# Antibody Fv variants against an oomycete DUF4145 domain-containing protein

Target, a DUF4145 domain-containing protein from Oomycota: MGNVSSKNGFVYSANDYQLAIEASKELEFLLETHFGAHGQGLHERVSSVETSIPVPTVRSIRYVATLRNRLIHDREMRALPDRAMFIKKFDDAMAEINIILEKRRIDAGGGQAPGECIIS

Starting Fv, numbered sequentially along each chain: VH: QVQLQQPGAELVKPGASVKLSCKASGYTFTDSYIHWVKQRPGRGLEWIGRIYPYNGATKYNEKFKSKATLTVDKPSSTAYMQLSSLTSEDSAVYYCARQNYSLGGPFDYWGQGTTVTVSS VL: QAVVTQESALTTSPGETVTLTCRSSTGAITEEYIVNWVQEKPDHLFTGLIGGTSYRLPGVPARFSGSLIGNKAALTITGAQTEDEAIYFCALDDGDTVVFGGGTKLTVL

A model of the two together, with the target as the first chain:
């Protein structure tokens, strides 16, 4: 499998706060850079471009954003309630975004016929 | 102080259309979703849809997709819902509500509702 | 489309702990949902209480708390007060669409 996002150096911190903050920042960056997203946080950025993104991808991004915001704002919440699920939702969002970006590259004449590896 | 101001009542005839207003104040209008909700006695609350005022992007409950049209006017900080082809089933109280995702997604402020009565 | 079910009515007394629940027809309410709780008082006065399942909004009394219990979302009022007499709605937001419950009328006698 082409693992362009995994080769982009994202580190899954063992600290849940750091993981949530860094995952949110990565998605914010990708939405801003490649989709023209606007807004202060991840929820606002995905809202600004949600018609350009498949519904399952929007759901995954909102899950990440919501859990990050709960960790920051809810004094009773001191860890992710399900760390494995958080990582899965983040990975799903990253994978779907990379699929969209590769399709854009191919449609713009930058790629080859189906079957080529898209490894960086 | 955040407020969502709605007119108290609208009396309309079957087959006509009505445009309900929701004037927001006390916050940056473009930063939060506005949701529209229908209330009939004994039927609970029904979610109609939402609009993101920054760019006008909408999402509708499928049940209301052919009934309701959501728009905003950014200069006046006003959200609108147009209901078309009115029938007695549309007689209800209609609320606008703000959703602030940066606080975990609550419906934190609500208008007082507009009572729509469809009668001949 | 999912149907969200709440107790139609509950009665409690001042000082008691009461728990209102919210159940989805499509399965367990998990952390994939953003669960909201809203209070309606007379003359259509709606006030947000809880967002993101458990986050109590600023200004909401500390006696209100939200959680997931088993397959349901729950709003717990610890030490109910007479002014808590109201109708309480839950709303399930799956990141795309929202479904409201039928509401629970809470009486405090």
């Amino acid at each position: 499998m082409g693992n362009v996002s995994s080769k982009n150096g994202f580190v899954y911190s063992a600290n849940d706060y750091q993981l949530a903050i860094e995952a949110s920042k990565e998605l914010e960056f990708l939405l801003e850079t490649h989709f023209g997203a606007h807004g202060q946080g991840l929820h606002e950025r995905v809202s600004s471009v949600e018609t350009s993104i498949p519904v399952p991808t929007v759901r995954s991004i909102r899950y990440v954003a919501t859990l990050r915001n709960r960790l920051i704002h809810d004094r009773e919440m001191r860890a992710l309630p399900d760390r494995a699920m958080f990582i899965k939702k983040f990975d799903d969002a990253m994978a779907e975004i990379n699929i969209i970006l590769e399709k854009r590259r191919i449609d713009a004449g930058g790629g080859q016929a189906p079957g080529e590896c898209i490894i960086s | 102080q955040v407020q969502l101001q709605q007119p108290g009542a609208e009396l309309v005839k079957p087959g006509a259309s009505v445009k309900l207003s929701c004037k927001a104040s006390g916050y940056t209008f473009t930063d939060s979703y506005i949701h529209w909700v229908k209330q009939r006695p004994g039927r609970g609350l029904e979610w109609i849809g939402r609009i993101y005022p920054y760019n006008g992007a909408t999402k509708y409950n499928e049940k209301f997709k052919s009934k309701a049209t959501l728009t905003v006017d950014k200069p006046s900080s006003t959200a609108y819902m147009q209901l078309s082809s009115l029938t007695s089933e549309d007689s209800a109280v209609y609320y606008c509500a703000r959703q602030n995702y940066s606080l975990g997604g609550p419906f934190d402020y609500w208008g007082q509702g507009t009572t729509v009565t469809v009668s001949s | 489309q999912a149907v969200v079910t709440q107790e139609s009515a509950l009665t409690t007394s001042p000082g008691e702990t009461v728990t209102l629940t919210c159940r989805s027809s499509t399965g367990a309410i998990t952390e994939e949902y953003i669960v909201n709780w809203v209070q309606e008082k007379p003359d259509h006065l709606f006030t947000g209480l809880i967002g993101g399942t458990s986050y109590r909004l600023p200004g909401v009394p500390a006696r209100f708390s939200g959680s997931l219990i088993g397959n349901k979302a729950a709003l717990t009022i610890t030490g109910a007060q007479t002014e808590d007499e109201a109708i309480y709605f839950c709303a399930l937001d799956d990141g795309d669409t929202v479904v409201f419950g039928g509401g629970t009328k809470l009486t405090v006698l």

All structures and binding changes described here were predicted by computation, and none was measured.

## Threonine in place of heavy Tyr52

Introduced into CDR-H2, threonine in place of heavy Tyr52 severely compromised predicted affinity. The tyrosine had rested against target Ser47 and Ser48, a helical surface that the much shorter threonine may have been unable to cover. The variant could not be reliably placed on the target, and the starting Fv remained the working design.

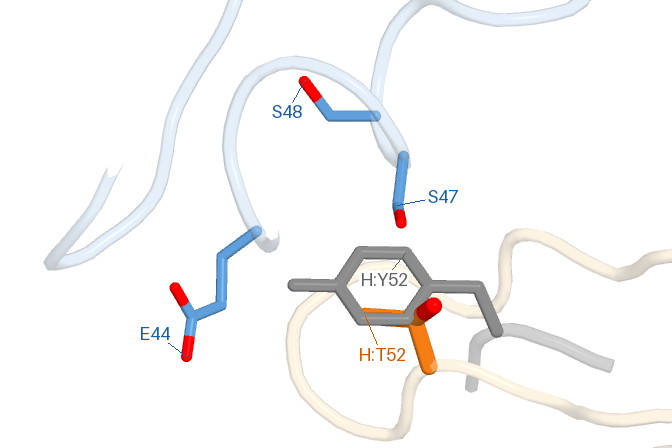
Threonine (new, orange) in place of heavy Tyr52 (old, gray), with target Glu44, Ser47 and Ser48 in blue. Dashes in these pictures mark polar contacts in a single prediction; a bond that most other predictions lack is treated as absent in the text.

## Glycine in place of heavy Arg50

With glycine in place of heavy Arg50, the modelled variant seemed to bind about as strongly as the working design. The arginine's salt bridge to target Glu50 disappeared, as did heavy Tyr33's contacts with target Ser47 and Arg62. Heavy Lys59 paired with target Glu50 instead, which may have compensated. The mutation was not kept.

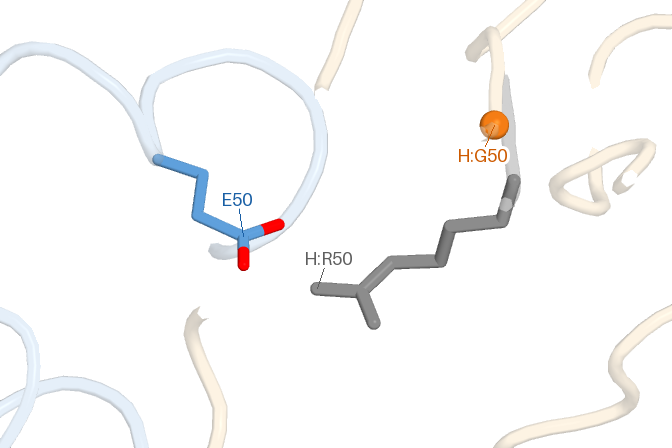
Glycine in place of heavy Arg50, with target Glu50.

## Leucine in place of heavy Tyr54

With leucine in place of heavy Tyr54, predicted engagement of the target waned. The tyrosine had lain against target His38 and Ser48, whereas leucine only grazed them, probably lacking the reach and flat face of the ring. Tyrosine stayed.

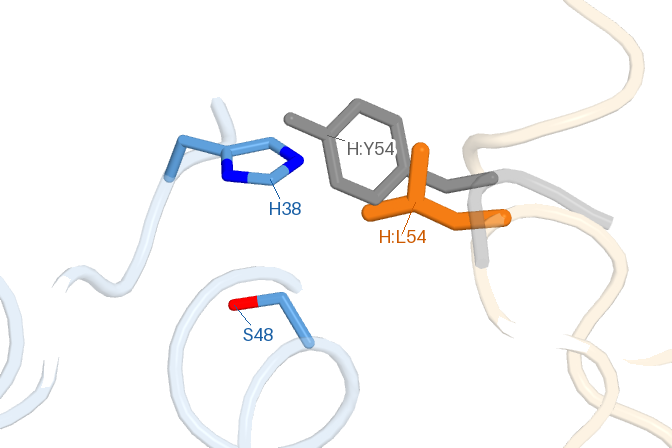
Leucine in place of heavy Tyr54, with target His38 and Ser48.

## Histidine in place of heavy Tyr52

The variant with histidine in place of heavy Tyr52 was expected to bind less strongly and was dropped. The smaller ring still met target Ser47 but no longer Ser48, and heavy Tyr33 lost its hydrogen bond to target Ser47. New contacts elsewhere, with target Glu44 and Glu50, apparently did not make up the difference.

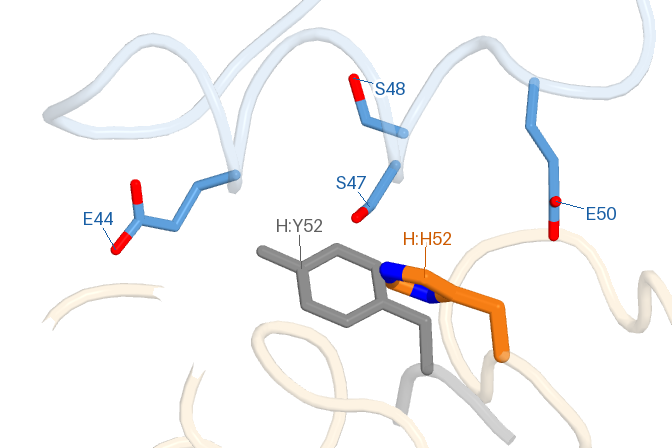
Histidine in place of heavy Tyr52, with target Glu44, Ser47, Ser48 and Glu50.

## Tyrosine in place of light Ser54

As for tyrosine in place of light Ser54, in CDR-L2, the variant was predicted to bind more tightly and became the working design. The local contacts did not explain this: serine had hydrogen-bonded to target Arg70 and Asp74, while tyrosine found no lasting partner.

The gain may have come from a shift in the Fv's position. Heavy Asp31 met target Glu44, light Tyr55 met target Thr66, and heavy Tyr101 gained a backbone hydrogen bond with target His43. Salt bridges from light Glu32 to target Lys89 and from light Asp94 to target Arg59 were lost.

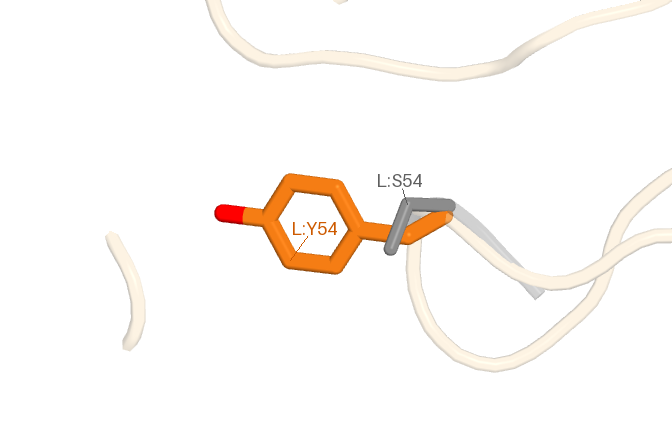
Tyrosine in place of light Ser54, with the old binder overlaid on the new pose and no target residue near enough to draw.

## Arginine in place of light Tyr54, tyrosine in place of light Asp94

Arginine in place of light Tyr54 was assessed together with tyrosine in place of light Asp94. The verdict was a large predicted loss, and neither was kept. Light Tyr54 had lacked a stable contact, while light Asp94 had made a backbone hydrogen bond with target Arg59. No dependable bound structure emerged, but adding a positive charge and removing a negative one plausibly suited this arginine-rich surface poorly.

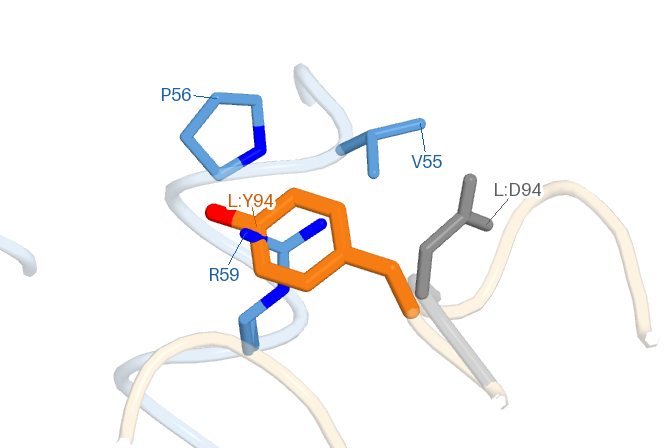
Tyrosine in place of light Asp94, overlaid on the earlier design's pose, with target Val55, Pro56 and Arg59.

## Glutamine in place of heavy Ser102

Introduced into CDR-H3, glutamine in place of heavy Ser102 roughly conserved predicted affinity. A backbone hydrogen bond with target Asn69 gave way to packing and hydrogen bonding with target Glu44, apparently an even trade. Serine stayed.

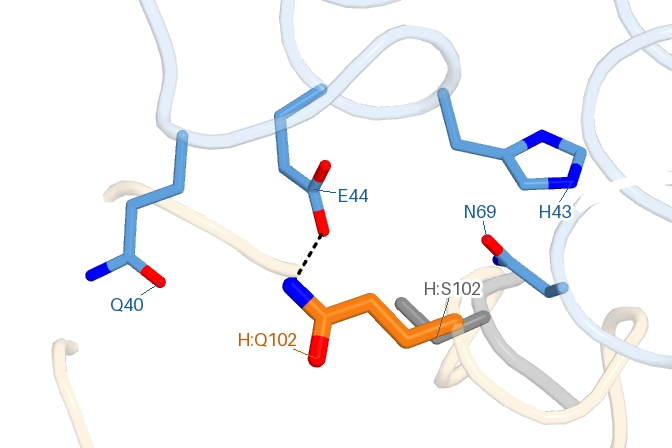
Glutamine in place of heavy Ser102, with target Gln40, His43, Glu44 and Asn69.

## Glutamine in place of heavy Asn55, glutamate in place of heavy Tyr101

With glutamine in place of heavy Asn55 and glutamate in place of heavy Tyr101, the modelled variant seemed to bind far less strongly than the working design. Asparagine had hydrogen-bonded to the backbone of target Ser48; glutamine leaned on that residue and bonded to the backbone of target Ser47.

Glutamate gave up the tyrosine's contacts with target His43 and Arg62 and lay against target Glu44. Trading aromatic packing for neighbouring acids was a plausible cause, although the mutations were not separated. Both were dropped.

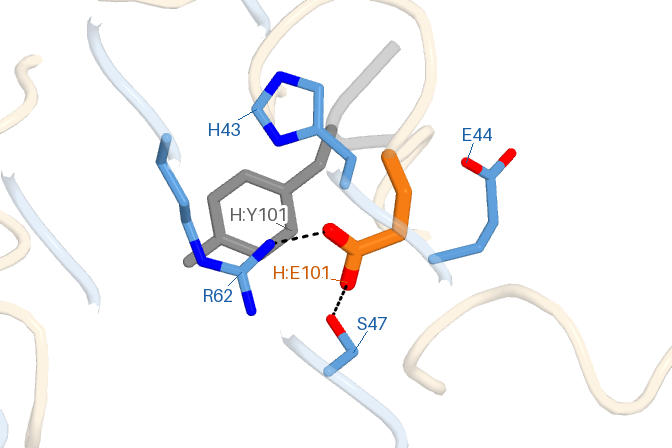
Glutamate in place of heavy Tyr101, with target His43, Glu44, Ser47 and Arg62.

## Histidine in place of heavy Tyr52, with light Tyr54 present

When histidine in place of heavy Tyr52 was tried on the updated working design, predicted engagement waned sharply. Histidine again touched target Ser47 without Ser48. This time the Fv shifted, heavy Tyr54 also lost target Ser48, and heavy Tyr33 lost its hydrogen bond to target Arg62. Other contacts formed but seemingly could not compensate, so tyrosine stayed.

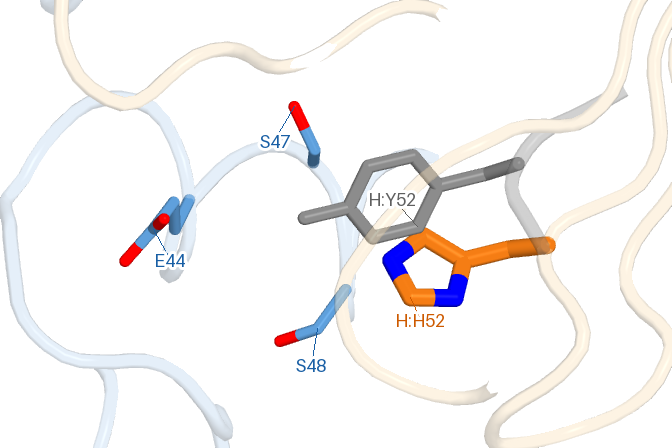
Histidine in place of heavy Tyr52, with target Glu44, Ser47 and Ser48.

## Tryptophan in place of heavy Tyr54, arginine in place of light Tyr55

The variant with tryptophan in place of heavy Tyr54 and arginine in place of light Tyr55 was expected to bind much less strongly and was set aside. The heavy tyrosine had covered target His38 and Ser48, and the light one target Thr66, Leu67 and Arg70. The new placement was too uncertain to interpret, though tryptophan's bulk or repulsion from target Arg70 could have contributed.

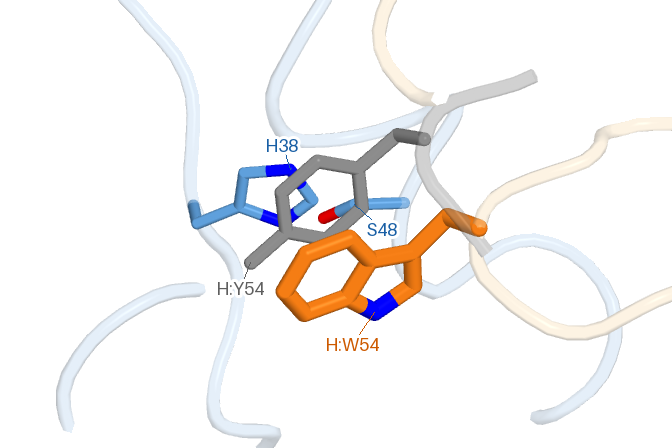
Tryptophan in place of heavy Tyr54, with target His38 and Ser48.

## Tyrosine in place of heavy Asp31, glutamate in place of heavy Ser102

For tyrosine in place of heavy Asp31 together with glutamate in place of heavy Ser102, the prediction was tighter binding, and both entered the working design. Tyrosine lay against target Glu44 as aspartate had, perhaps relieving repulsion between the acids. Glutamate kept the backbone hydrogen bond with target Asn69, added a side-chain bond to it and reached target His43, although it came close to the like charge of target Glu44. Neither mutation could be credited alone.

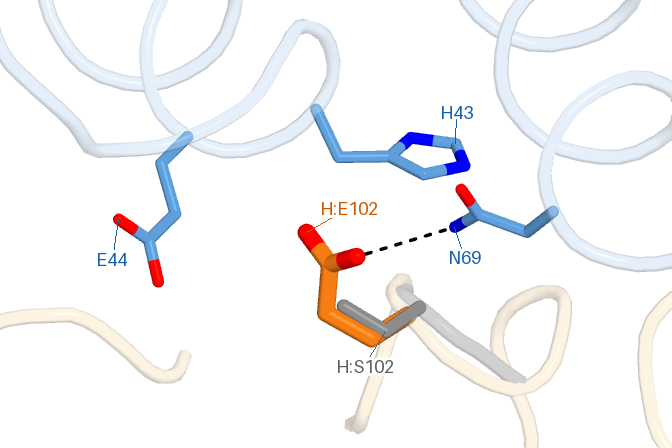
Glutamate in place of heavy Ser102, with target His43, Glu44 and Asn69.

## Phenylalanine in place of heavy Tyr101, tyrosine in place of light Glu32

Phenylalanine in place of heavy Tyr101 was assessed with tyrosine in place of light Glu32. The verdict was a large computed loss, and both were discarded. Phenylalanine preserved the contacts with target His43 and Arg62, but neighbouring heavy Glu102 lost its packing against target His43 and its backbone bond with target Asn69.

Light residue 32 exchanged a backbone hydrogen bond with target Arg59 for contact with target Lys89 and a hydrogen bond to target Asp92. Either the disturbed CDR-H3 or the removal of an acid near basic residues may have mattered.

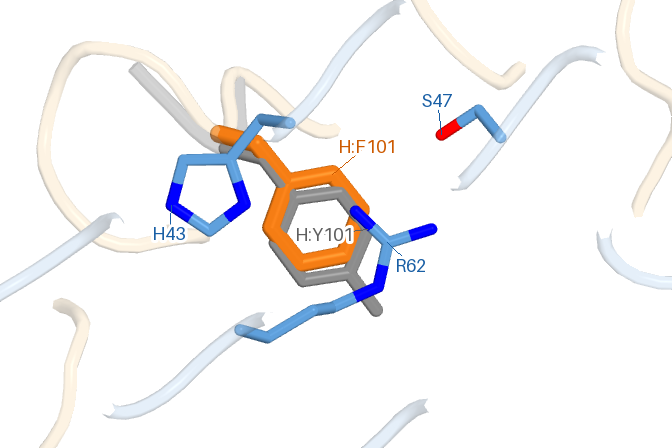
Phenylalanine in place of heavy Tyr101, with target His43, Ser47 and Arg62.

## Valine in place of heavy Arg50, tryptophan in place of light Tyr55

Introduced together, valine in place of heavy Arg50 and tryptophan in place of light Tyr55 greatly compromised predicted affinity. Valine lost the salt bridge to target Glu50, while tryptophan stayed against target Arg70 but traded target Thr66 for Asn69. The earlier tolerance of glycine at heavy position 50 cast some suspicion on tryptophan, but valine was a different side chain in a different background. Neither was kept.

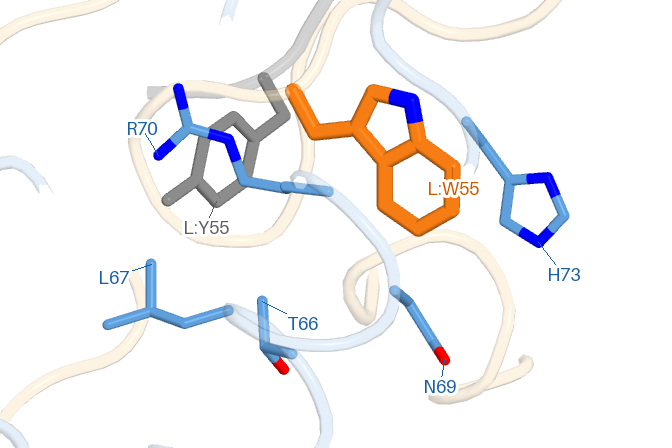
Tryptophan in place of light Tyr55, with target Thr66, Leu67, Asn69, Arg70 and His73.

## Arginine in place of light Tyr54

With only arginine in place of light Tyr54, the modelled variant seemed to bind far less strongly than the working design. The tyrosine had made no persistent contact, but arginine brought a positive charge near target Arg70, suggesting repulsion. Light Glu32 also lost its backbone hydrogen bond with target Arg59. Tyrosine stayed.

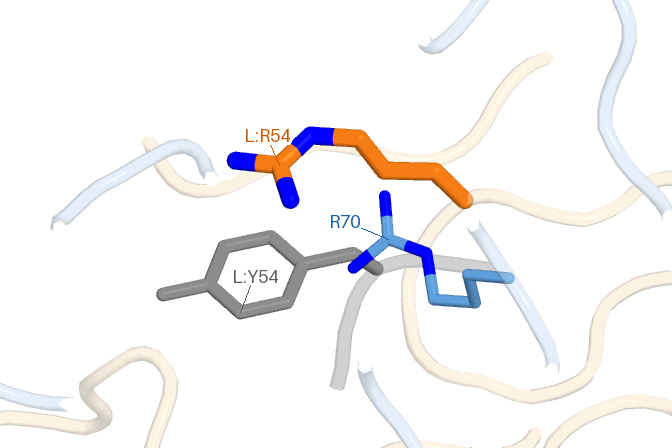
Arginine in place of light Tyr54, with target Arg70.

## Glutamate in place of light Asp94

With glutamate in place of light Asp94, in CDR-L3, predicted engagement intensified, and the mutation was kept. Both acids made a backbone hydrogen bond with target Arg59, but light Glu32 and Tyr33 now settled against that arginine too. The longer side chain may have helped indirectly, adjusting the neighbouring loop while preserving the negative charge.

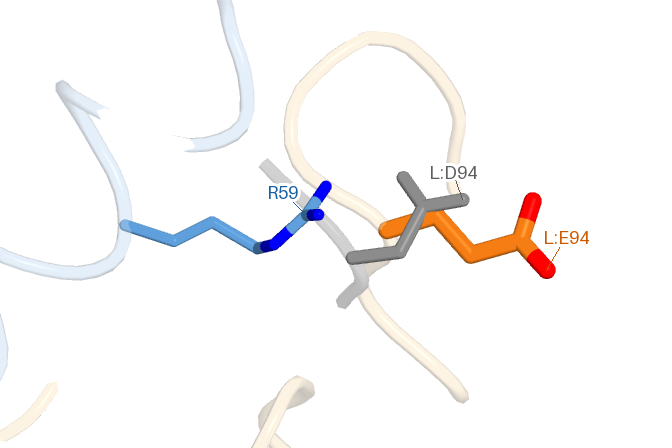
Glutamate in place of light Asp94, with target Arg59.

## The final design and what the predictions favored

The best design carried heavy Tyr31 and Glu102 with light Tyr54 and Glu94. It was predicted to bind far better than the starting Fv, with a confidently modelled interface.

Final Fv: VH: QVQLQQPGAELVKPGASVKLSCKASGYTFTYSYIHWVKQRPGRGLEWIGRIYPYNGATKYNEKFKSKATLTVDKPSSTAYMQLSSLTSEDSAVYYCARQNYELGGPFDYWGQGTTVTVSS VL: QAVVTQESALTTSPGETVTLTCRSSTGAITEEYIVNWVQEKPDHLFTGLIGGTYYRLPGVPARFSGSLIGNKAALTITGAQTEDEAIYFCALDEGDTVVFGGGTKLTVL

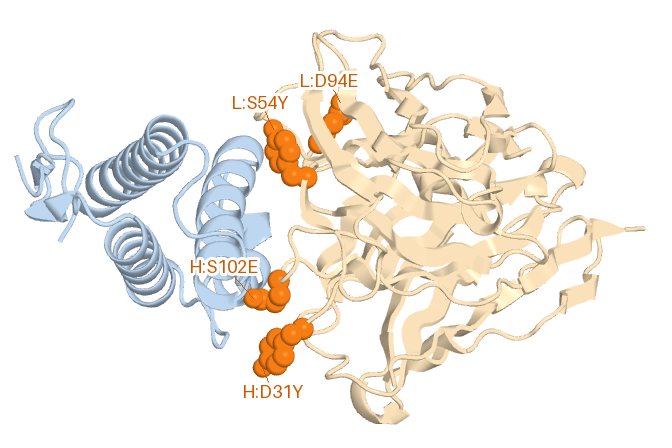
The final complex, with the target pale blue, the binder pale orange and side chains that differ from the start as orange spheres.

On the heavy chain, the predictions favored tyrosines at 52 and 54 over target His38, Ser47 and Ser48, and at 101 against target His43 and Arg62, although 101 was changed only in paired mutations. Heavy Tyr33, Arg50 and Asn55 supplied polar contacts with target Ser48, Glu50 and Arg62, with Arg50 replaceable when heavy Lys59 stepped in. Uncharged heavy Tyr31 beside target Glu44 and hydrogen-bonding heavy Glu102 at target Asn69 were favored as a pair.

On the light chain, they favored acidic residues around target Arg59 and Lys89, with glutamate at 94 and, less certainly, at 32. Tyrosine suited light position 55, against target Thr66 and Arg70, and light position 54, despite having no steady partner there.

The predictions argued most clearly against smaller side chains at heavy 52 and 54 and against positive charge near target Arg70. Variants that introduced tryptophan or removed a light-chain acid also fared poorly, though each carried a second mutation.